# Mutating a nanobody against an ECF sigma factor

The target was an RNA polymerase sigma-70 factor (ECF subfamily) from Rhodospirillales, or possibly one domain of it.

Target sequence: MKLGSGGGTPDGKLLDGIAKGDRDAFTAFYQRHNRALFAFLVKLVRERELAEEVLSETMLEVWRQAGRFEGKSSVTTWLFSIGHHKAVSRLRKKREVALDDDVAAAIEDQAPGPDSIAAGQGMSRLLQGLMEKLSLDHREILHLAYFQEFSVQEIADTLDLPENTVKTRMFYARQKLKGMLEAAGVKGASV

Starting nanobody, numbered sequentially rather than by an antibody scheme: QVQLVESGGALVQPGGSLRLSCAASGFTFILADMRWYRQAPGKEREWVAGIGVLGGRKKYEDSVKGRFTISRDDARNTVYLQMNSLKPEDTAVYYCAKLPEDSSSDEVDYWGQGTQVTVSS

Computed backbone of the complex, before any changes:
Amino acid sequence: MKLGSGGGTPDGKLLDGIAKGDRDAFTAFYQRHNRALFAFLVKLVRERELAEEVLSETMLEVWRQAGRFEGKSSVTTWLFSIGHHKAVSRLRKKREVALDDDVAAAIEDQAPGPDSIAAGQGMSRLLQGLMEKLSLDHREILHLAYFQEFSVQEIADTLDLPENTVKTRMFYARQKLKGMLEAAGVKGASV
Amino acid sequence: QVQLVESGGALVQPGGSLRLSCAASGFTFILADMRWYRQAPGKEREWVAGIGVLGGRKKYEDSVKGRFTISRDDARNTVYLQMNSLKPEDTAVYYCAKLPEDSSSDEVDYWGQGTQVTVSS
């Protein structure tokens, strides 16, 4: 029997099992969520090995904290909030180490402006490539909205932000992305 | 000028299939959430399906789940609705709709002209 089908046991029941030490429930939960969570984490930290470490740490926290899930948000929102917190913590620590080094200023986490767009690729790859050049705050919000299809409330819960802040940040992130698309030759703006 | 032009509506027998198309222009299509609505005679317009940026998770009204598939072609600025296993209750004018680019509301920003789908024996 194959564990981890998307249409199987509800996430809440998997968490109940995990809280009781059920290893099969944990395996099913991991198999269901690891790819989407990894996609989010790798966009945040922009380093595959670090994203794998954060993923492992996040799933260990799920194992430890499953009994503390209160159901005030979806399990997916809860999971992603844990992952986000750990990713940001690792990025903060990485920045602090860089500031203690003479090379710190040379490795700032800001992407340069749009300078190379993959030619001959689909529009999807163009958009994804432009999203990688955004600031962390903008990348995380657009990833959650576009790839995880989180509502404004779910994004707010995941990022621990007020909903109005999410709306404002999403607006500016989309405006920046629209400008990058126009600069890359994608037409369609209002006239 | 934002324009949404639907096509593909026809008369079909129950159990048949149709593919609707909506050609879009006048806005940044790749960043827009797109939806299909329908309106049966004497009834209010109702949501049928939606699709987000990059083909993000497709959503469907319960009565069409498993029968209808929404998709988008960002290179051609076109959204599609593949309708299978059509029933007489699917008879309606089908409208393409665009949500605001800022995603601040579920209110429709612009409507298409509509295309008639008739399912009858």

Every structure and binding outcome here came from computation, not experiment.

## Step 1: Serine 103 to tyrosine

For predicted binding, mutating the nanobody's serine 103 to tyrosine made little difference. In the CDR3 loop, Ser103 had hydrogen-bonded to the target's Arg174. The larger tyrosine instead rested against target residues Ala145, Val152, Met170 and Arg174. The added packing may have roughly offset the lost bond, and the starting design remained the baseline.

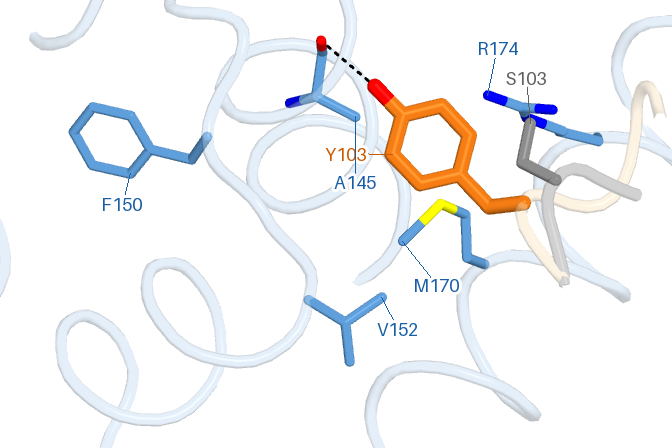
Serine 103 (gray) to tyrosine (orange), with the target's Ala145, Phe150, Val152, Met170 and Arg174 in blue. Each close-up shows one of several predicted models, with close polar atoms joined by dashes; the discussion ignores those that don't recur across predictions.

## Step 2: Glycine 26 to threonine

Glycine 26 to threonine was a large predicted setback. Gly26, in CDR1, had only grazed the target's Gly188, and the mutant could not be placed reliably on the target. Glycine allows tight spaces and backbone shapes that a branched threonine resists, which may have mattered here. The glycine stayed.

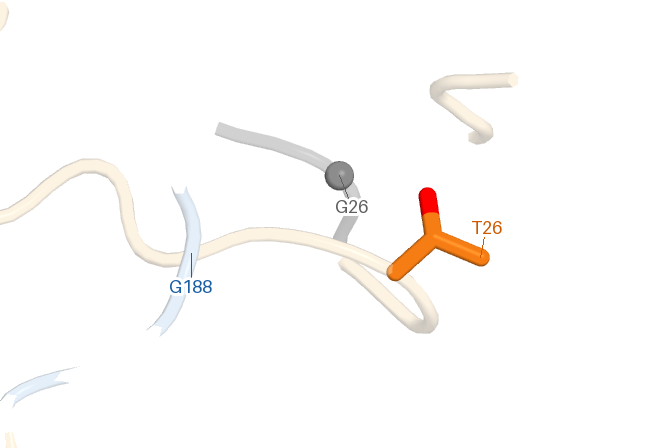
Glycine 26 to threonine, overlaid on the baseline pose beside the target's Gly188.

## Step 3: Glutamate 101 to aspartate

Once glutamate 101 was mutated to aspartate, the nanobody was expected to grip the target more tightly than the baseline did. Glu101, in CDR3, had made a backbone hydrogen bond to the target's Arg174 and a salt bridge with its Lys178. Aspartate, with the same charge but one carbon less, kept the hydrogen bond and lost the bridge. Those contacts did not explain the gain. The Asp101 design became the baseline.

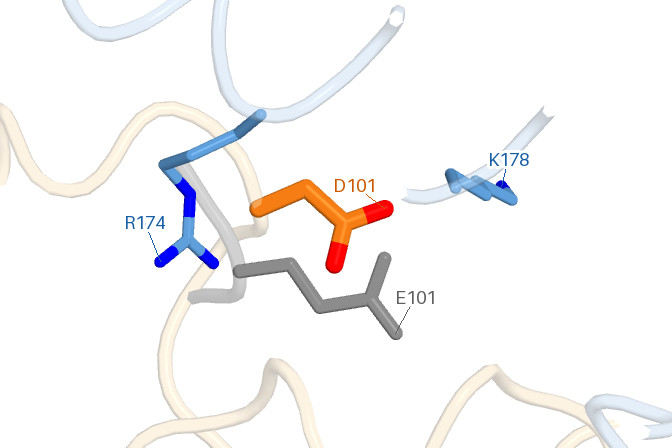
Glutamate 101 to aspartate, with the target's Arg174 and Lys178.

## Step 4: Glycine 56 to serine and serine 103 to tyrosine

Together, glycine 56 to serine and serine 103 to tyrosine stabilized the modelled complex. In CDR2, Gly56 had just brushed the target's Glu149, whereas serine settled against both that residue and the target's Tyr146. Position 103 traded what was by then a faint contact with the target's Arg174 for packing against its Met170. Elsewhere, the nanobody's Thr28 lost its backbone hydrogen bond with the target's Gly188.

Tyrosine alone had been neutral in step 1, but on a different baseline, so neither mutation could take sole credit. Both were carried forward.

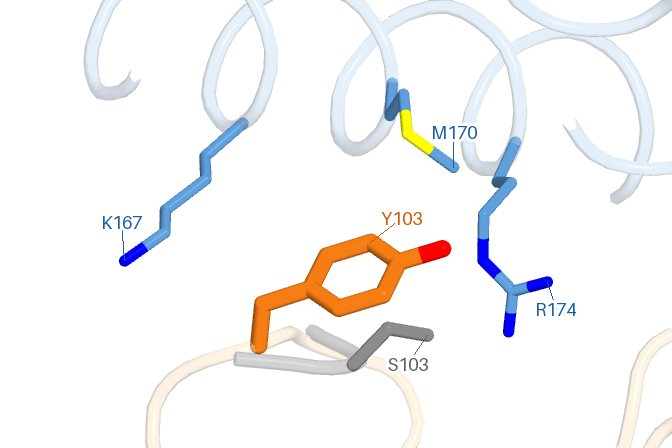
Serine 103 to tyrosine, with the target's Lys167, Met170 and Arg174.

## Step 5: Leucine 54 to arginine

The leucine 54 to arginine variant was predicted to bind far less strongly than the baseline. Leu54, in CDR2, had nestled among Ser124, Leu127, Gln128 and Phe147 on the target's helices. With arginine, no dependable binding arrangement emerged. A long, charged side chain probably suited the greasy surfaces of the target's Leu127 and Phe147 poorly, and the mutation was dropped.

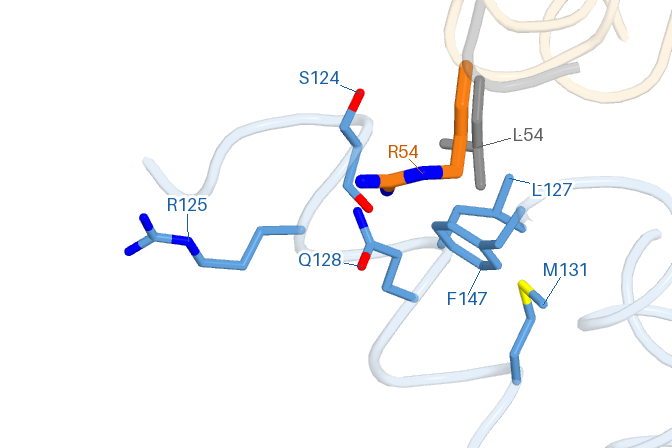
Leucine 54 to arginine, overlaid on the baseline pose near the target's Ser124, Leu127, Gln128 and Phe147.

## Step 6: Arginine 57 to isoleucine

Next came arginine 57 to isoleucine. It hurt predicted binding. Arg57, in CDR2, had hydrogen-bonded to the target's backbone at Ala145 and Phe150, while its own backbone bonded to the target's Glu149. Isoleucine, whose side chain cannot donate hydrogen bonds, simply leaned on the target's Phe147 and Glu149.

The nanobody also shifted: its Thr28 reached the target's Lys178 and Ala189, and its Ser56 left Glu149. The new contacts apparently did not repay the lost bonds, so Arg57 stayed.

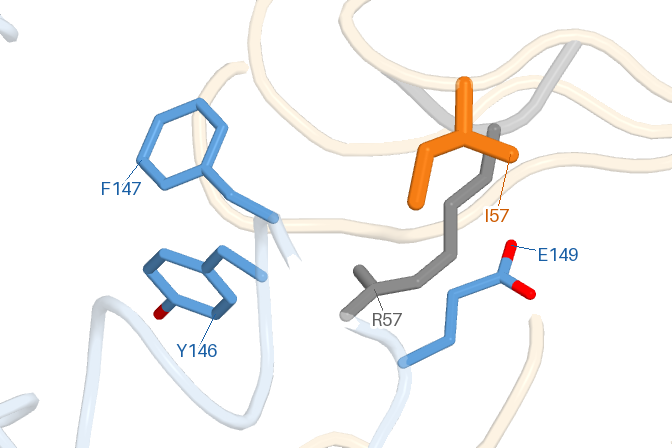
Arginine 57 to isoleucine, with the baseline overlaid on the new pose near the target's Tyr146, Phe147 and Glu149.

## Step 7: Leucine 54 to aspartate

For computed binding, leucine 54 to aspartate was very harmful. Leucine's fit against the target's Ser124, Leu127, Gln128 and Phe147 gave way to a complex too uncertain to interpret. Both charges had now fared badly here, suggesting that the loss of nonpolar packing mattered more than the sign of the charge. The baseline was unchanged.

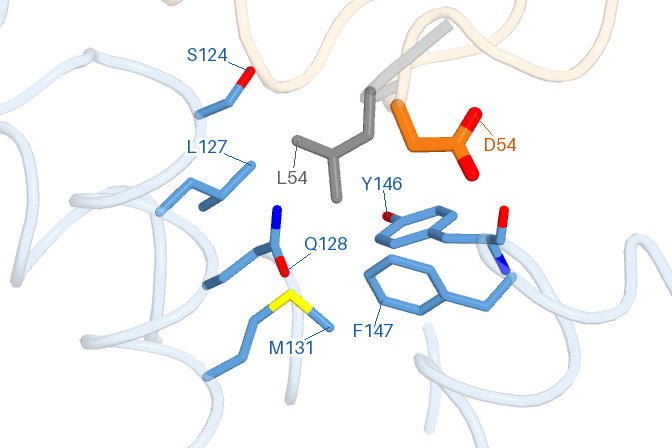
Leucine 54 to aspartate, overlaid on the baseline pose near the target's Ser124, Leu127, Gln128 and Phe147.

## Step 8: Leucine 54 to arginine and arginine 57 to tyrosine

Leucine 54 to arginine with arginine 57 to tyrosine amounted to a major predicted setback. The pair removed both the leucine lying against the target's helices and the arginine bonded to its backbone, and no convincing placement was found. Arg54 alone had done similar damage, so little could be learned about Tyr57 except that it offered no rescue. Neither was kept.

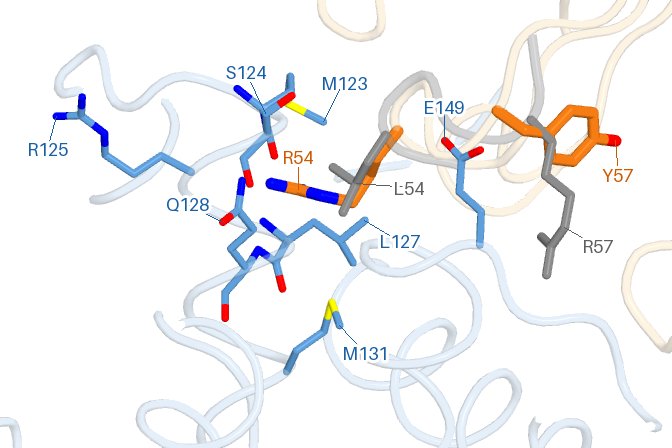
Leucine 54 to arginine and arginine 57 to tyrosine, overlaid on the baseline pose near the target's Ser124, Leu127, Gln128 and Glu149.

## Step 9: Leucine 54 to valine and serine 56 to aspartate

With leucine 54 mutated to valine and serine 56 to aspartate, the expected grip was much looser than the baseline's. Valine still reached the target's Leu127 and Phe147, but not its Ser124 or Gln128. Asp56 made no lasting contact where serine had touched the target's Tyr146 and Glu149, perhaps because the glutamate repelled it.

The nanobody's Arg57 and Lys59 gained salt bridges with that glutamate, but Arg57 lost hydrogen bonds to it and to the target's Ala145. This step could not divide the blame between the mutations, and both were discarded.

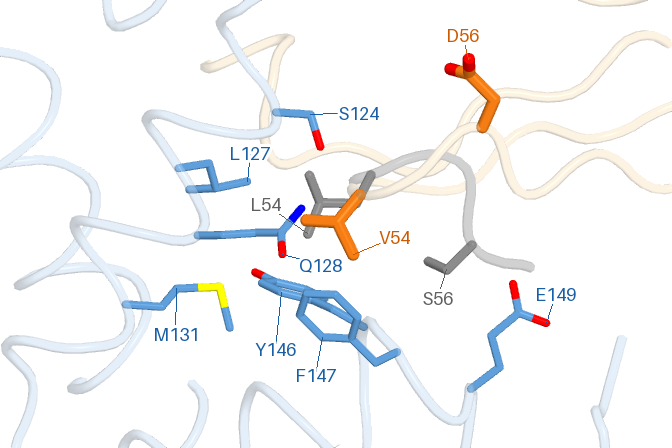
Leucine 54 to valine and serine 56 to aspartate, with the target's Ser124, Leu127, Gln128, Tyr146, Phe147 and Glu149.

## Step 10: Aspartate 102 to asparagine

Aspartate 102 to asparagine left the modelled complex about as stable as before. Asp102, in CDR3, had skimmed the target's Phe171, and the similarly sized, uncharged asparagine sat more fully against the ring. Neither the charge nor the closer contact seemed to count for much, and the baseline kept Asp102.

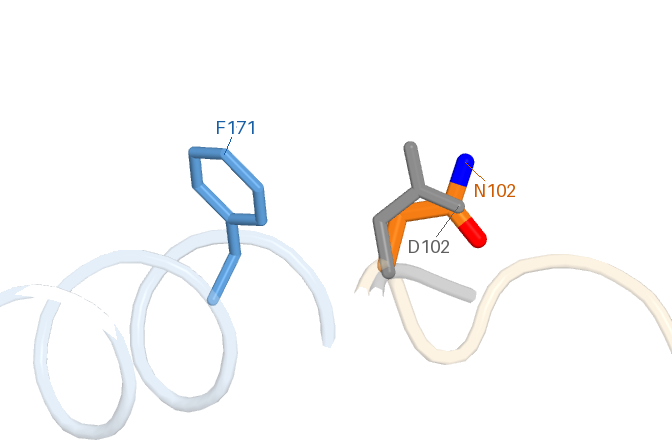
Aspartate 102 to asparagine, beside the target's Phe171.

## Step 11: Arginine 57 to phenylalanine

The arginine 57 to phenylalanine variant was computed to bind less strongly than the baseline. The ring lay against the target's Glu149 but made none of arginine's hydrogen bonds to target residues Ala145, Glu149 and Phe150. Nearby, the nanobody's Ser56 traded its Glu149 contact for a bond to the backbone of the target's Tyr146, and its Lys59 formed a salt bridge with Glu149. As with isoleucine, packing seemed a poor substitute for polar bonds. Arg57 was retained.

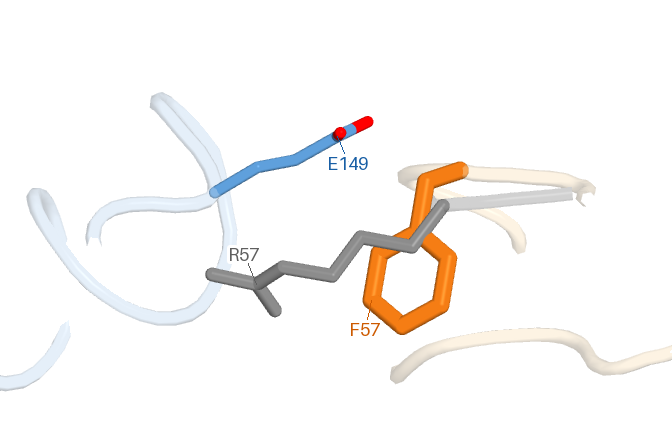
Arginine 57 to phenylalanine, with the baseline overlaid on the new pose beside the target's Glu149.

## Step 12: Leucine 54 to valine

Consider leucine 54 to valine on its own. It hurt predicted binding badly. Where leucine had spanned the target's Ser124, Leu127, Gln128 and Phe147, the shorter valine reached only Phe147. Being nonpolar was evidently not enough, and the site appeared to need leucine's length and shape too. Valine alone could therefore have accounted for step 9. Leu54 stayed.

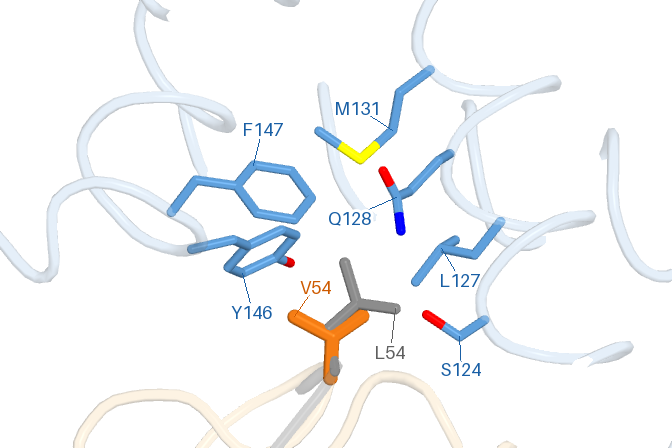
Leucine 54 to valine, with the target's Ser124, Leu127, Gln128 and Phe147.

## Step 13: Serine 104 to glycine

For predicted binding, serine 104 to glycine was beneficial. Neither residue made a persistent contact with the target, but the neighbouring Tyr103 gained hydrogen bonds to the target's backbone at Ala145 and Phe150, plus packing against its Val152. The nanobody's Arg57 gave up its own bond to Ala145. Glycine's flexibility may have let CDR3 seat the tyrosine better. This design became the baseline.

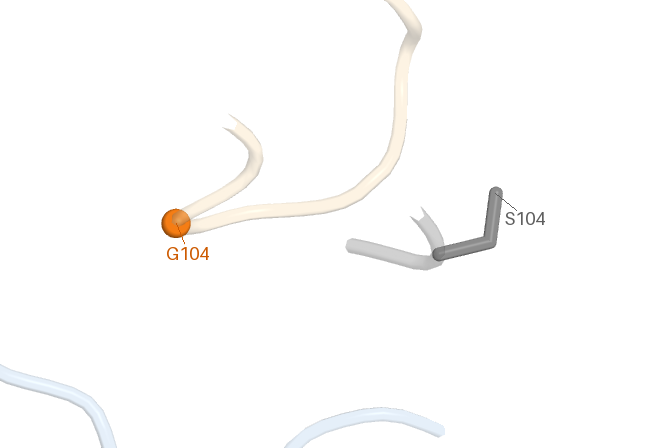
Serine 104 to glycine, with the baseline overlaid on the new pose and no target residue near enough to draw.

## Step 14: Phenylalanine 27 to asparagine and tyrosine 103 to methionine

Phenylalanine 27 to asparagine with tyrosine 103 to methionine was a severe predicted setback. Phe27, in CDR1, had lightly touched the target's Gly188, Ala189 and Val191. Tyr103 had bonded to the target's backbone while resting on its Ala145, Val152 and Met170. The double mutant found no trustworthy position on the target. Methionine lacks tyrosine's ring and hydroxyl, and asparagine may have unsettled CDR1, but the effects could not be separated. Both mutations were dropped.

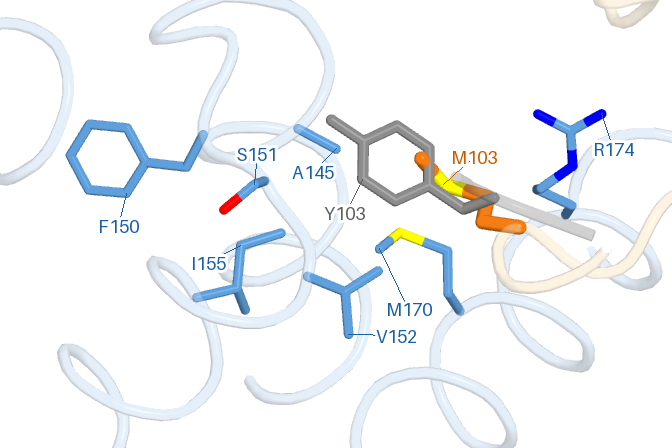
Tyrosine 103 to methionine, with the target's Ala145, Phe150, Val152 and Met170.

## Step 15: Valine 53 to methionine

Once valine 53 was mutated to methionine, the nanobody was expected to hold the target more loosely than the baseline did. Val53, in CDR2, had touched the target's Tyr146, and methionine extended to its Leu127 and Arg174 as well. The nanobody's Asp33 and Arg57 also gained contacts. However, its Ser56 came away from the target's Glu149, and its Tyr103 lost the bond to the target's Ala145. The extra bulk may have disturbed better-placed neighbours, and Val53 stayed.

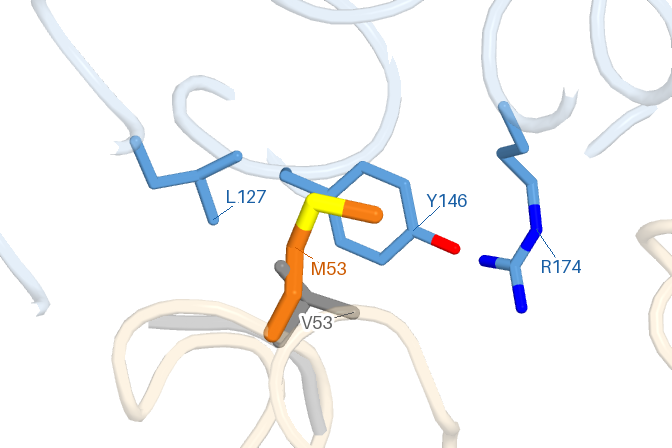
Valine 53 to methionine, with the target's Leu127, Tyr146 and Arg174.

## Step 16: Arginine 57 to methionine and tyrosine 103 to valine

Arginine 57 to methionine with tyrosine 103 to valine destabilized the modelled complex. Met57 kept the packing and its own backbone's bond to the target's Glu149, but lost arginine's bond to that residue's backbone. Val103 touched the target's Lys167 and Met170, without tyrosine's bonds to target residues Ala145 and Phe150. The target's Arg174 also switched salt-bridge partners, from the nanobody's Asp101 to its Asp33. Lost hydrogen bonds at either mutated position could have been responsible, and neither mutation was kept.

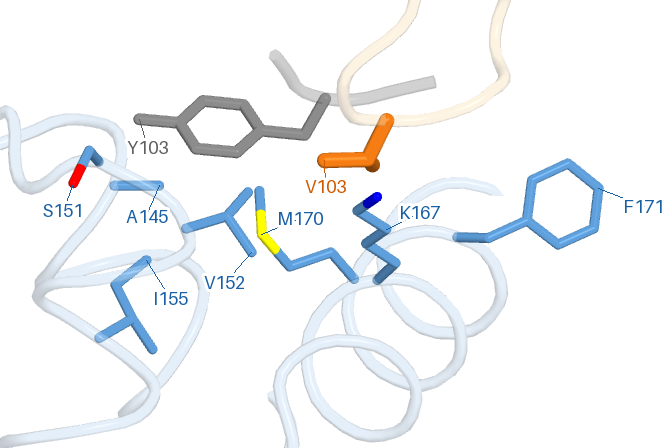
Tyrosine 103 to valine, with the target's Ala145, Val152, Lys167 and Met170.

## What this target wants from a binder

The best design came from step 13 and carried glycine 56 to serine, glutamate 101 to aspartate, serine 103 to tyrosine and serine 104 to glycine. It was predicted to bind far better than the starting nanobody, with moderate confidence in the modelled interface.

Final sequence: QVQLVESGGALVQPGGSLRLSCAASGFTFILADMRWYRQAPGKEREWVAGIGVLGSRKKYEDSVKGRFTISRDDARNTVYLQMNSLKPEDTAVYYCAKLPDDYGSDEVDYWGQGTQVTVSS

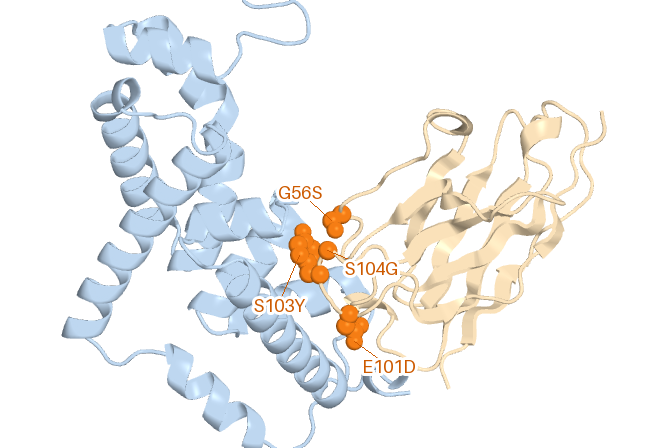
The final complex, with the target in pale blue, the nanobody in pale orange and the mutated side chains as orange spheres.

The predictions favored nonpolar side chains against the target's helices. The nanobody's Ile30 and Leu31, never mutated, together covered target residues Met123, Leu127, Leu177, Lys178 and Leu181. Its Leu54 spanned the target's Leu127 and Phe147, while its compact Val53 met the target's Tyr146.

Beside that patch, they favored side chains able to hydrogen-bond to the target's backbone: arginine at 57 for the target's Glu149, and tyrosine at 103 for its Ala145 and Phe150. A flexible glycine at 104 appeared to support the tyrosine. Aspartate was preferred to glutamate at 101 and ended up paired with the target's Arg174. The nanobody's Ser56 added packing, though its contribution was never isolated.

The predictions argued against charge or a shorter side chain at nanobody position 54, nonpolar replacements at 57, methionine at 53 and threonine at 26. Replacing Tyr103 also fared poorly, though it was only tried alongside other mutations.